Antibody Fv variants against a Thermoprotei ferredoxin

The target was a ferredoxin, a small iron-sulfur electron carrier, from a Thermoprotei archaeon. The site comprised a loop spanning Glu11 to Arg17, helical residues Leu18, Ala21, Leu22, Arg64 and Asn68, the segment from Asp30 to Gly33, and loop residues Pro70 and Val71. All structures and effects described here were predicted by computation rather than measured.

Target sequence: MPEYKVIVDREVCIACRLAPALCPEVFESDNYGKTIVKEEFRVKQDGKYSEGIIGDDLLECVQRAAKNCPVQAIKIEKIEF

Starting Fv: VH: EVQLVESGGGLVQPGGSLRLSCAASGYTYTYYYINWVRQAPGKGLEWVGDILLDVGATNYNQNFKDRFTISRDKSKNTAYLQMNSLRAEDTAVYYCARSDYWIGDKFALVYWGQGTLVTVSS VL: DIQMTQSPSSLSASVGDRVTITCRASESITRGDYTLLNWFQQKPGKAPKLLIYSASKLQSGVPSRFSGSGSGTDFTLTISSLQPEDFATYYCHQTLGLRWAFGQGTKVEIK

Predicted structure:
């Protein structure tokens, strides 16, 4: 099954709250309203990035969140073997 | 163009309830927030909360979260502010205002309604 | 919460004067290339009107005598030559995060 890396750039994020609203299965808001990847998918988080891995079944939801982010804070990378 | 019209203000006794409406019209993007902002007589602006109209996701000023609820009817392009357990200090003009997520860094309250007065008095 | 503090709370000025109003955020509201700080004008009995967005960008239809500057925590609204219609109350407003906040306002009165 294809897997995808989801990267939220927390320095660019303006806390518009669209990603948690459009794809609540994968995204949530931190204490400052910035988008982060939910703990169940999260593989890395620091002051600059929140990163996670999702399956193909969540790709469309994540793509919708990324596409609608007004500041392009969300990147999606296909994981290759 | 984009217009916002508040309604539902009036006189209410302490402890009462009131529901305000904000009807939006005009061309819009899919995703935008309707904000409630109040202004007590002679005072500054106070943000109450907002709602992402398409999805219904809400966010509140924590001072109001226990007594105020924001909701919407997507088919009517209308947001609501339900105010419960009203007190004299809730007397204010209540505005709705709209922010769109469009173009880059312009996340600002560009469109405002005329305001609706709520008076809480015996 | 990010608190917004305006200075002064009020001022008196004459037509033609240069007027400067400041706004300070309790923590930086600049993120990358973005600063979500807006300025509003409000006249009695009217809804607020957007003047400046993104700290320094002039809203459509707003006269060029209005300008904004600043980044991080310190911001300035300038009226280069005050006109009779500019006597109003001015608010800064930050739209970063979950808890949007207005400054307390600055009233500009005729001397």
């Amino acid at each position: 099954m294809p897997e995808y890396k989801v990267i939220v750039d927390r320095e660019v994020c303006i806390a518009c709250r669209l990603a948690p609203a459009l794809c609540p299965e994968v995204f949530e808001s931190d204490n400052y309203g910035k988008t982060i990847v939910k703990e169940e998918f999260r593989v890395k988080q620091d002051g600059k990035y929140s990163e996670g891995i999702i399956g193909d079944d969540l790709l469309e939801c994540v793509q919708r969140a990324a596409k609608n982010c007004p500041v392009q804070a969300i990147k999606i990378e296909k994981i290759e073997f | 163009e984009v217009q916002l019209v508040e309604s539902g203000g009036g006189l209410v006794q302490p402890g009462g309830s009131l529901r305000l409406s904000c009807a939006a019209s005009g061309y819009t993007y899919t995703y935008y927030y309707i904000n409630w902002v109040r202004q007590a007589p002679g005072k500054g602006l106070e943000w109450v909360g907002d709602i992402l109209l398409d999805v219904g996701a809400t966010n509140y000023n924590q001072n109001f979260k226990d007594r105020f609820t924001i909701s919407r009817d997507k088919s009517k392009n209308t947001a609501y502010l339900q105010m419960n357990s009203l007190r004299a200090e809730d007397t204010a003009v209540y505005y709705c205002a709209r922010s769109d997520y469009w173009i880059g860094d312009k996340f600002a309250l560009v469109y405002w309604g005329q305001g609706t007065l709520v008076t809480v008095s015996s | 919460d990010i608190q917004m503090t305006q200075s002064p709370s009020s001022l008196s000025a004459s037509v033609g004067d240069r007027v400067t109003i400041t706004c300070r955020a309790s923590e930086s509201i600049t993120r990358g290339d973005y600063t979500l700080l807006n300025w509003f004008q409000q006249k009695p009995g009217k809804a607020p009107k957007l003047l400046i967005y993104s700290a320094s960008k002039l809203q459509s239809g707003v006269p060029s005598r209005f300008s904004g500057s600043g980044s991080g925590t310190d911001f300035t609204l300038t009226i280069s030559s005050l006109q009779p219609e500019d006597f109003a109350t001015y608010y800064c407003h930050q739209t970063l995060g979950l808890r949007w906040a207005f400054g307390q306002g600055t009233k500009v009165e005729i001397k």

Binder residues are marked HC (heavy chain) or LC (light chain) and numbered sequentially along each chain; unmarked residues belong to the target. Each variant was built on, and compared with, the best design so far, termed the incumbent.

The first variant combined HC Asp50Trp/Asn59Trp in CDR-H2. The starting design had no reliable pose, so the original contacts were unknown. Following these edits, predicted binding was reduced. The pose remained uncertain, leaving no structural explanation.

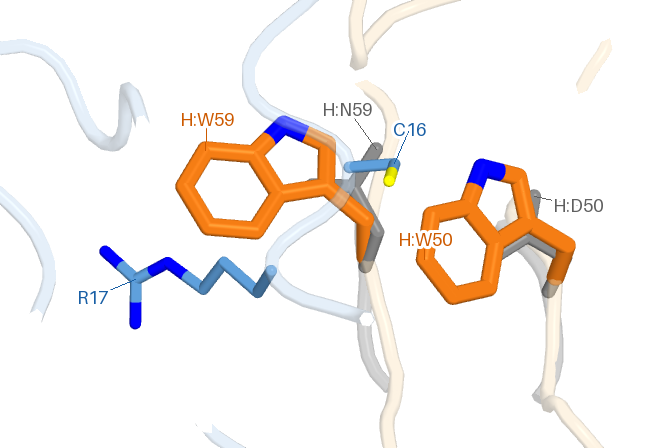
HC Asp50Trp/Asn59Trp near Cys16 and Arg17, with the old binder overlaid on the new pose (old side chains gray, new ones orange, target residues blue). In every panel, a dashed line is a polar contact in that particular model; only those that persist from model to model count as bonds in the text.

HC Tyr31Ile/Trp102Ser replaced aromatic residues in CDR-H1 and CDR-H3, again with no known contacts. The pair appeared to help modelled binding and became the incumbent. A credible pose emerged in which HC Ile31 lay against Leu22 and Asn68, while HC Ser102 made no consistent contact. Smaller side chains may have let the loops settle, but neither edit could be credited separately.

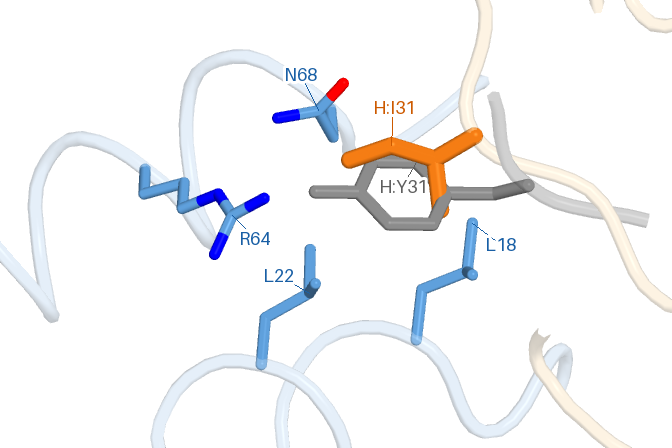
HC Tyr31Ile with Leu18, Leu22, Arg64 and Asn68.

HC Val55Asn altered a CDR-H2 residue that rested on Ala21. Once the edit was made, the predicted interaction was undermined. No dependable pose remained; a polar amide was probably a poor partner for the alanine methyl group.

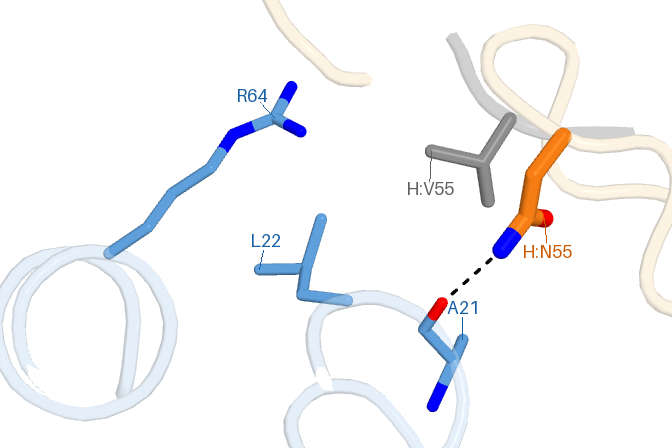
HC Val55Asn with Ala21, Leu22 and Arg64.

HC Val55Ile lengthened the same Ala21 contact residue by one carbon. It was predicted to be detrimental relative to the incumbent, and the pose again became uncertain. Since isoleucine is also nonpolar, the two results suggested a need for valine's compact size as well as its hydrophobicity.

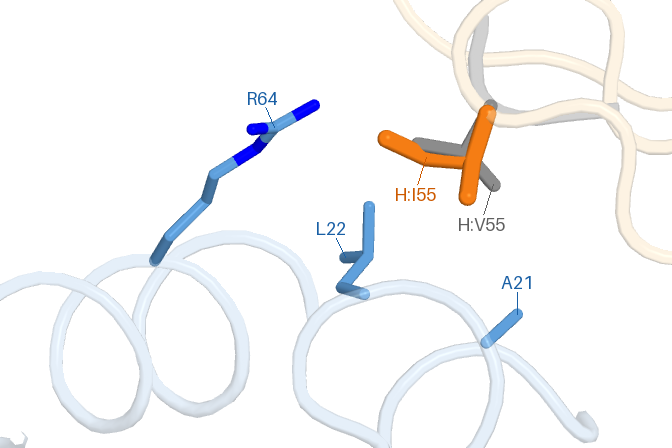
HC Val55Ile with Ala21, Leu22 and Arg64.

HC Tyr33Arg replaced a CDR-H1 residue that hydrogen-bonded to the Cys16 backbone and lay against Arg17 and Leu18. Following this edit, computed binding was sharply reduced. The variant lacked a reliable pose, plausibly because it removed the aromatic ring and put a positive charge beside Arg17.

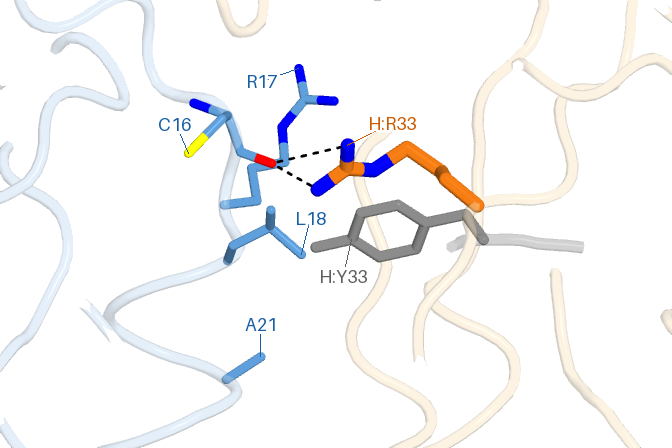
HC Tyr33Arg with Cys16, Arg17, Leu18 and Ala21.

HC Tyr33Phe/Phe107Tyr removed the hydroxyl from that tyrosine and added one to a CDR-H3 ring touching Ile14 and Pro70. The combination seemed to hurt predicted binding, and no pose could be assigned with confidence. Loss of the Cys16 hydrogen bond, a polar group against a nonpolar patch, or both could have been responsible.

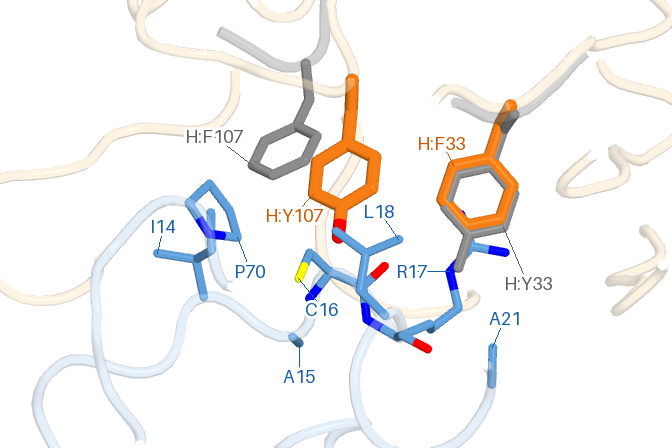
HC Tyr33Phe/Phe107Tyr overlaid on the earlier design's pose, with Ile14, Cys16, Arg17, Leu18 and Pro70.

LC Leu96Pro changed a CDR-L3 residue that only grazed Ile14. With proline in place, the modelled interaction was strengthened, and the edit was retained. LC Pro96 packed against Ile14 and Cys16, LC Gly97 gained a backbone-to-backbone hydrogen bond with Ala15, and HC Ile31 reached Leu18. Proline restricts backbone rotation and probably held CDR-L3 in a shape complementary to the target loop.

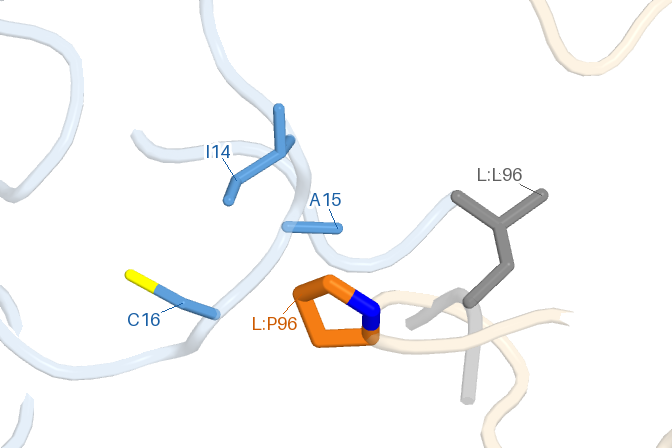
LC Leu96Pro with Ile14, Ala15 and Cys16.

The next variant paired HC Asp54Trp with LC Arg31Tyr. HC Asp54, in CDR-H2, formed a salt bridge with Arg64, while LC Arg31, in CDR-L1, touched Ile14 and lay near the like-charged Lys34. The pair was predicted to be detrimental to binding. HC Trp54 met Leu22 and LC Tyr31 met Ile14 and Lys34, but the salt bridge was gone and LC Pro96 lost Ile14 and Cys16. These losses apparently outweighed any relief of charge repulsion.

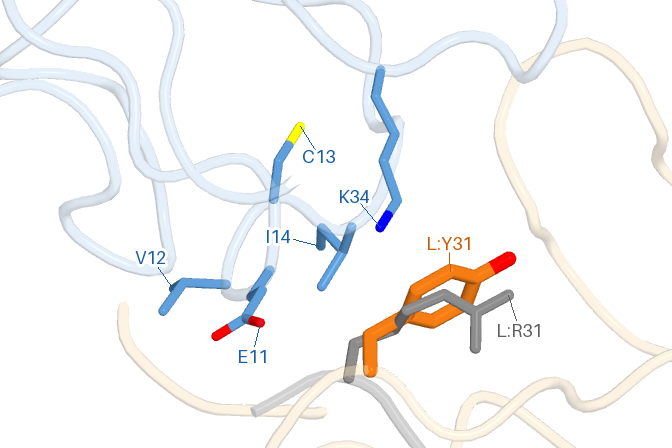
LC Arg31Tyr with Glu11, Ile14 and Lys34.

HC Asn59Tyr enlarged a CDR-H2 residue that lay against Arg17. Following the edit, predicted binding was enhanced, and the variant became the incumbent. HC Tyr59 kept the same partner. Its ring probably offered arginine a broader surface and perhaps a cation-pi interaction.

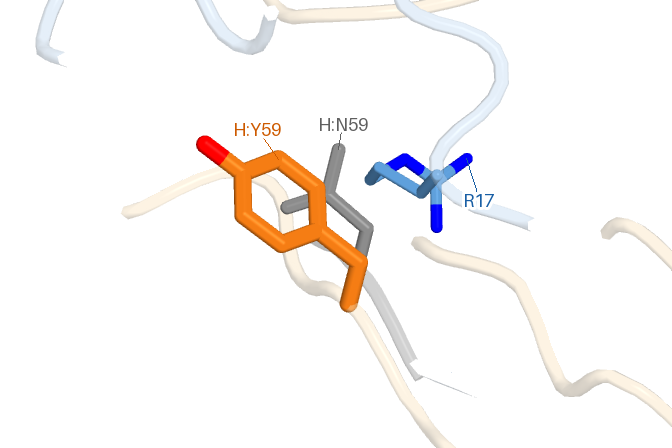
HC Asn59Tyr with Arg17.

HC Asp50Gly removed a side chain that formed a salt bridge with Arg17. This appeared to hurt modelled binding severely, and the pose became unreliable. Glycine could neither pair with the arginine nor fill the vacated space, so the acidic group was likely an anchor.

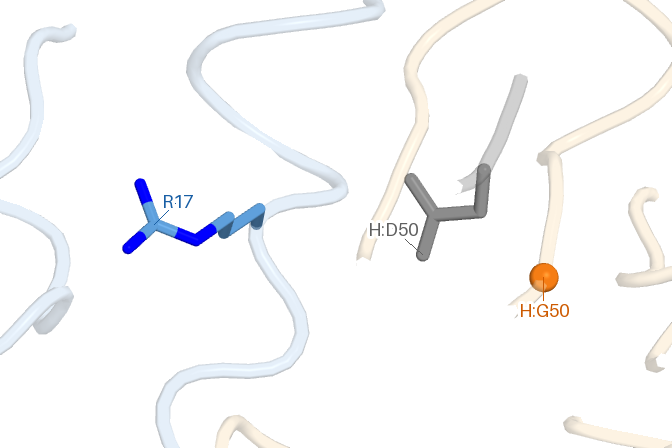
HC Asp50Gly with Arg17.

HC Asp54Glu extended the acidic partner of Arg64 by a methylene group. Once it was made, the predicted interaction was essentially preserved, and the incumbent stayed in place. The salt bridge persisted, although HC Ile31 lost contact with Asn68. Either length of acid seemed able to reach the flexible arginine.

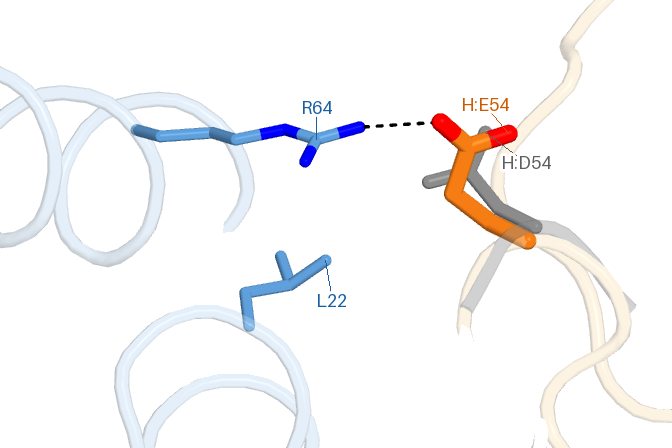
HC Asp54Glu with Leu22 and Arg64.

HC Tyr33Leu/Asp54Tyr replaced both the tyrosine contacting Cys16, Arg17 and Leu18 and the aspartate paired with Arg64. The variant was predicted to be strongly detrimental and gave no trustworthy pose. The new side chains could supply neither the original hydrogen bond nor the salt bridge, although their separate costs were unresolved.

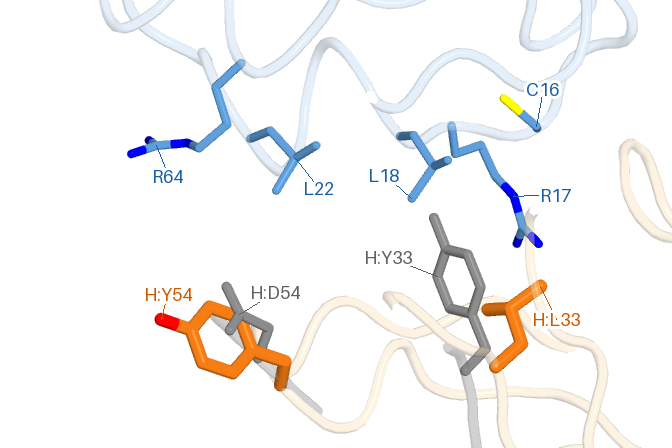
HC Tyr33Leu/Asp54Tyr with Cys16, Arg17, Leu18, Leu22 and Arg64.

LC Pro96Leu restored the original residue where proline now touched Ile14, Ala15 and Cys16. Following the reversion, computed binding was greatly reduced. Leucine contacted only Ile14, and LC Arg31 lost its own contact with that residue, consistent with proline helping to seat the light chain.

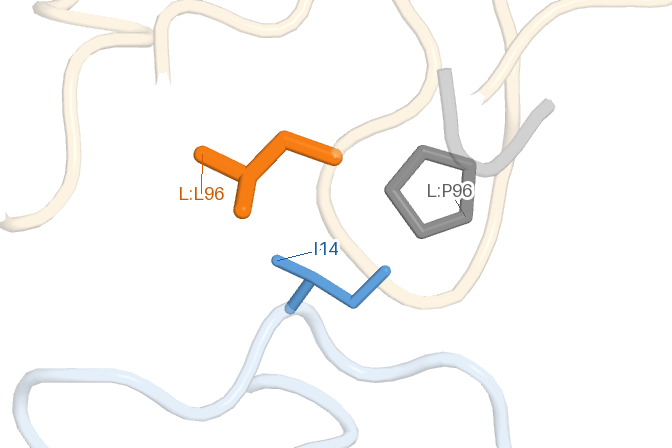
LC Pro96Leu with Ile14, the old binder overlaid on the new pose.

LC Pro96Val placed a side chain closer to proline in size against the same stretch from Ile14 to Cys16. It seemed to hurt predicted binding badly. Valine scarcely reached Ile14, and HC Tyr101 lost contact with Cys16. Together with the leucine result, this implied that proline's ring and backbone constraint mattered more than hydrophobicity alone.

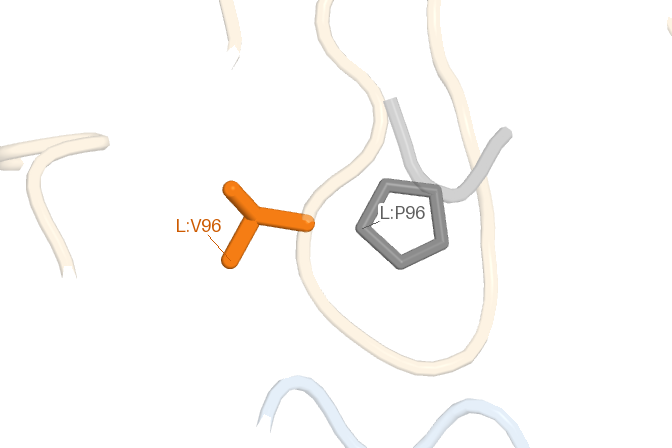
LC Pro96Val, the old binder overlaid on the new pose, with no target residue near enough to be drawn.

HC Tyr59Arg exchanged the ring lying against Arg17 for a basic side chain. With this edit, the modelled interaction was severely undermined and no reliable pose remained. Repulsion from Arg17 was a likely cause, since neutral asparagine and tyrosine had both been accommodated there.

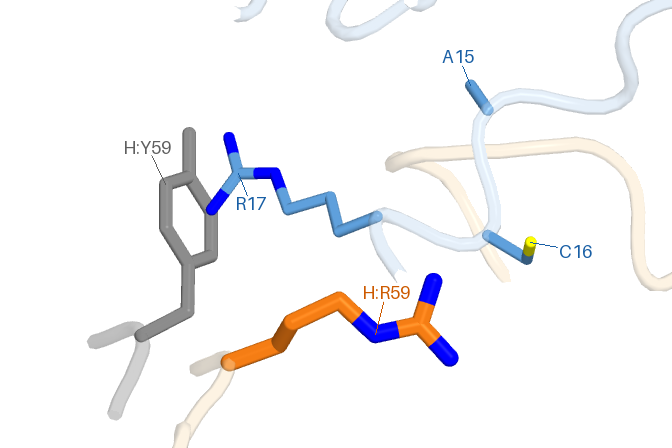
HC Tyr59Arg with Ala15, Cys16 and Arg17.

HC Asp54Glu/Ile103Pro lengthened the partner of Arg64 and altered a CDR-H3 residue with no consistent target contact. The pair was predicted to be beneficial, and both edits were retained. HC Glu54 kept the salt bridge and HC Pro103 packed against Pro70. HC Ile31 lost Asn68, HC Phe107 lost Val71, and LC Arg31 no longer lay close to Lys34. Because HC Asp54Glu alone had been neutral on the same incumbent, the gain probably came from the proline, through its new contact or a stiffer loop.

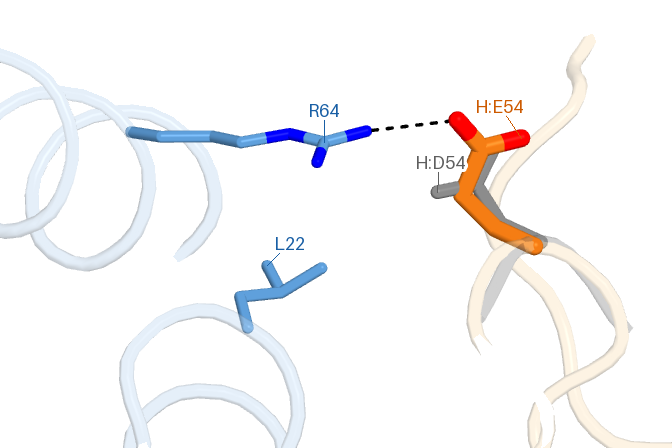
HC Asp54Glu with Leu22 and Arg64.

HC Glu54Ile replaced the acid paired with Arg64 by a branched hydrocarbon. Following this edit, predicted binding was sharply reduced and the pose became uncertain. This single substitution supported the inference that the position needed a negative charge.

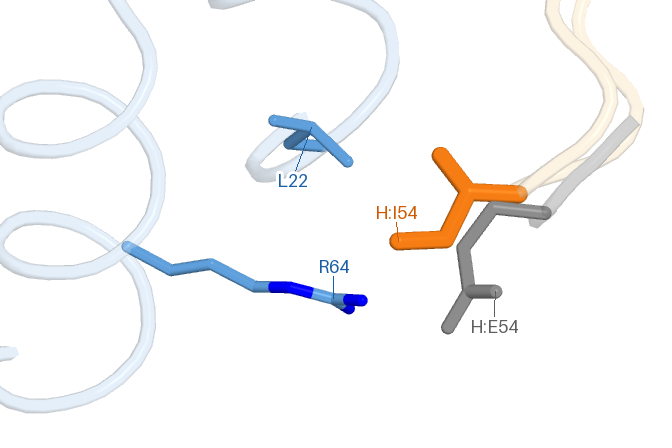
HC Glu54Ile overlaid on the earlier design's pose, with Leu22 and Arg64.

The best design overall carried HC Tyr31Ile/Asp54Glu/Asn59Tyr/Trp102Ser/Ile103Pro and LC Leu96Pro. Its predicted binding was far better than that of the starting design, although confidence in the modelled interface was only moderate.

Final Fv: VH: EVQLVESGGGLVQPGGSLRLSCAASGYTYTIYYINWVRQAPGKGLEWVGDILLEVGATYYNQNFKDRFTISRDKSKNTAYLQMNSLRAEDTAVYYCARSDYSPGDKFALVYWGQGTLVTVSS VL: DIQMTQSPSSLSASVGDRVTITCRASESITRGDYTLLNWFQQKPGKAPKLLIYSASKLQSGVPSRFSGSGSGTDFTLTISSLQPEDFATYYCHQTPGLRWAFGQGTKVEIK

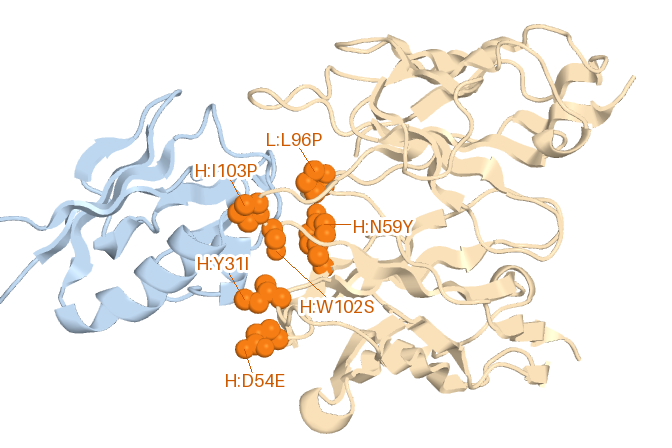
The final complex, with the target pale blue, the binder pale orange and side chains differing from the start shown as orange spheres.

The predictions favored an acidic partner for each of the target's interface arginines: aspartate at HC 50 for Arg17, and aspartate or glutamate at HC 54 for Arg64. They also favored tyrosines around Arg17, with HC Tyr59 against it and HC Tyr33 hydrogen-bonding to the backbone of Cys16 and Arg17 while touching Leu18.

Elsewhere, the models preferred close nonpolar fits: valine at HC 55 against Ala21, proline at LC 96 against Ile14, Ala15 and Cys16, and probably proline at HC 103 against Pro70. HC Phe107 covered Ile14 and Pro70 but was never varied alone. HC Ile31 and HC Ser102 were favored only as a pair, and neither was among the final contacts. Unedited HC Leu52, HC Tyr101 and LC Tyr34 added packing, while LC Gly32 and LC Gly97 supplied backbone hydrogen bonds. The predictions argued against adding positive charge beside Arg17, removing either acid, replacing HC Tyr33, making HC 55 larger or polar, and exchanging LC Pro96 for leucine or valine.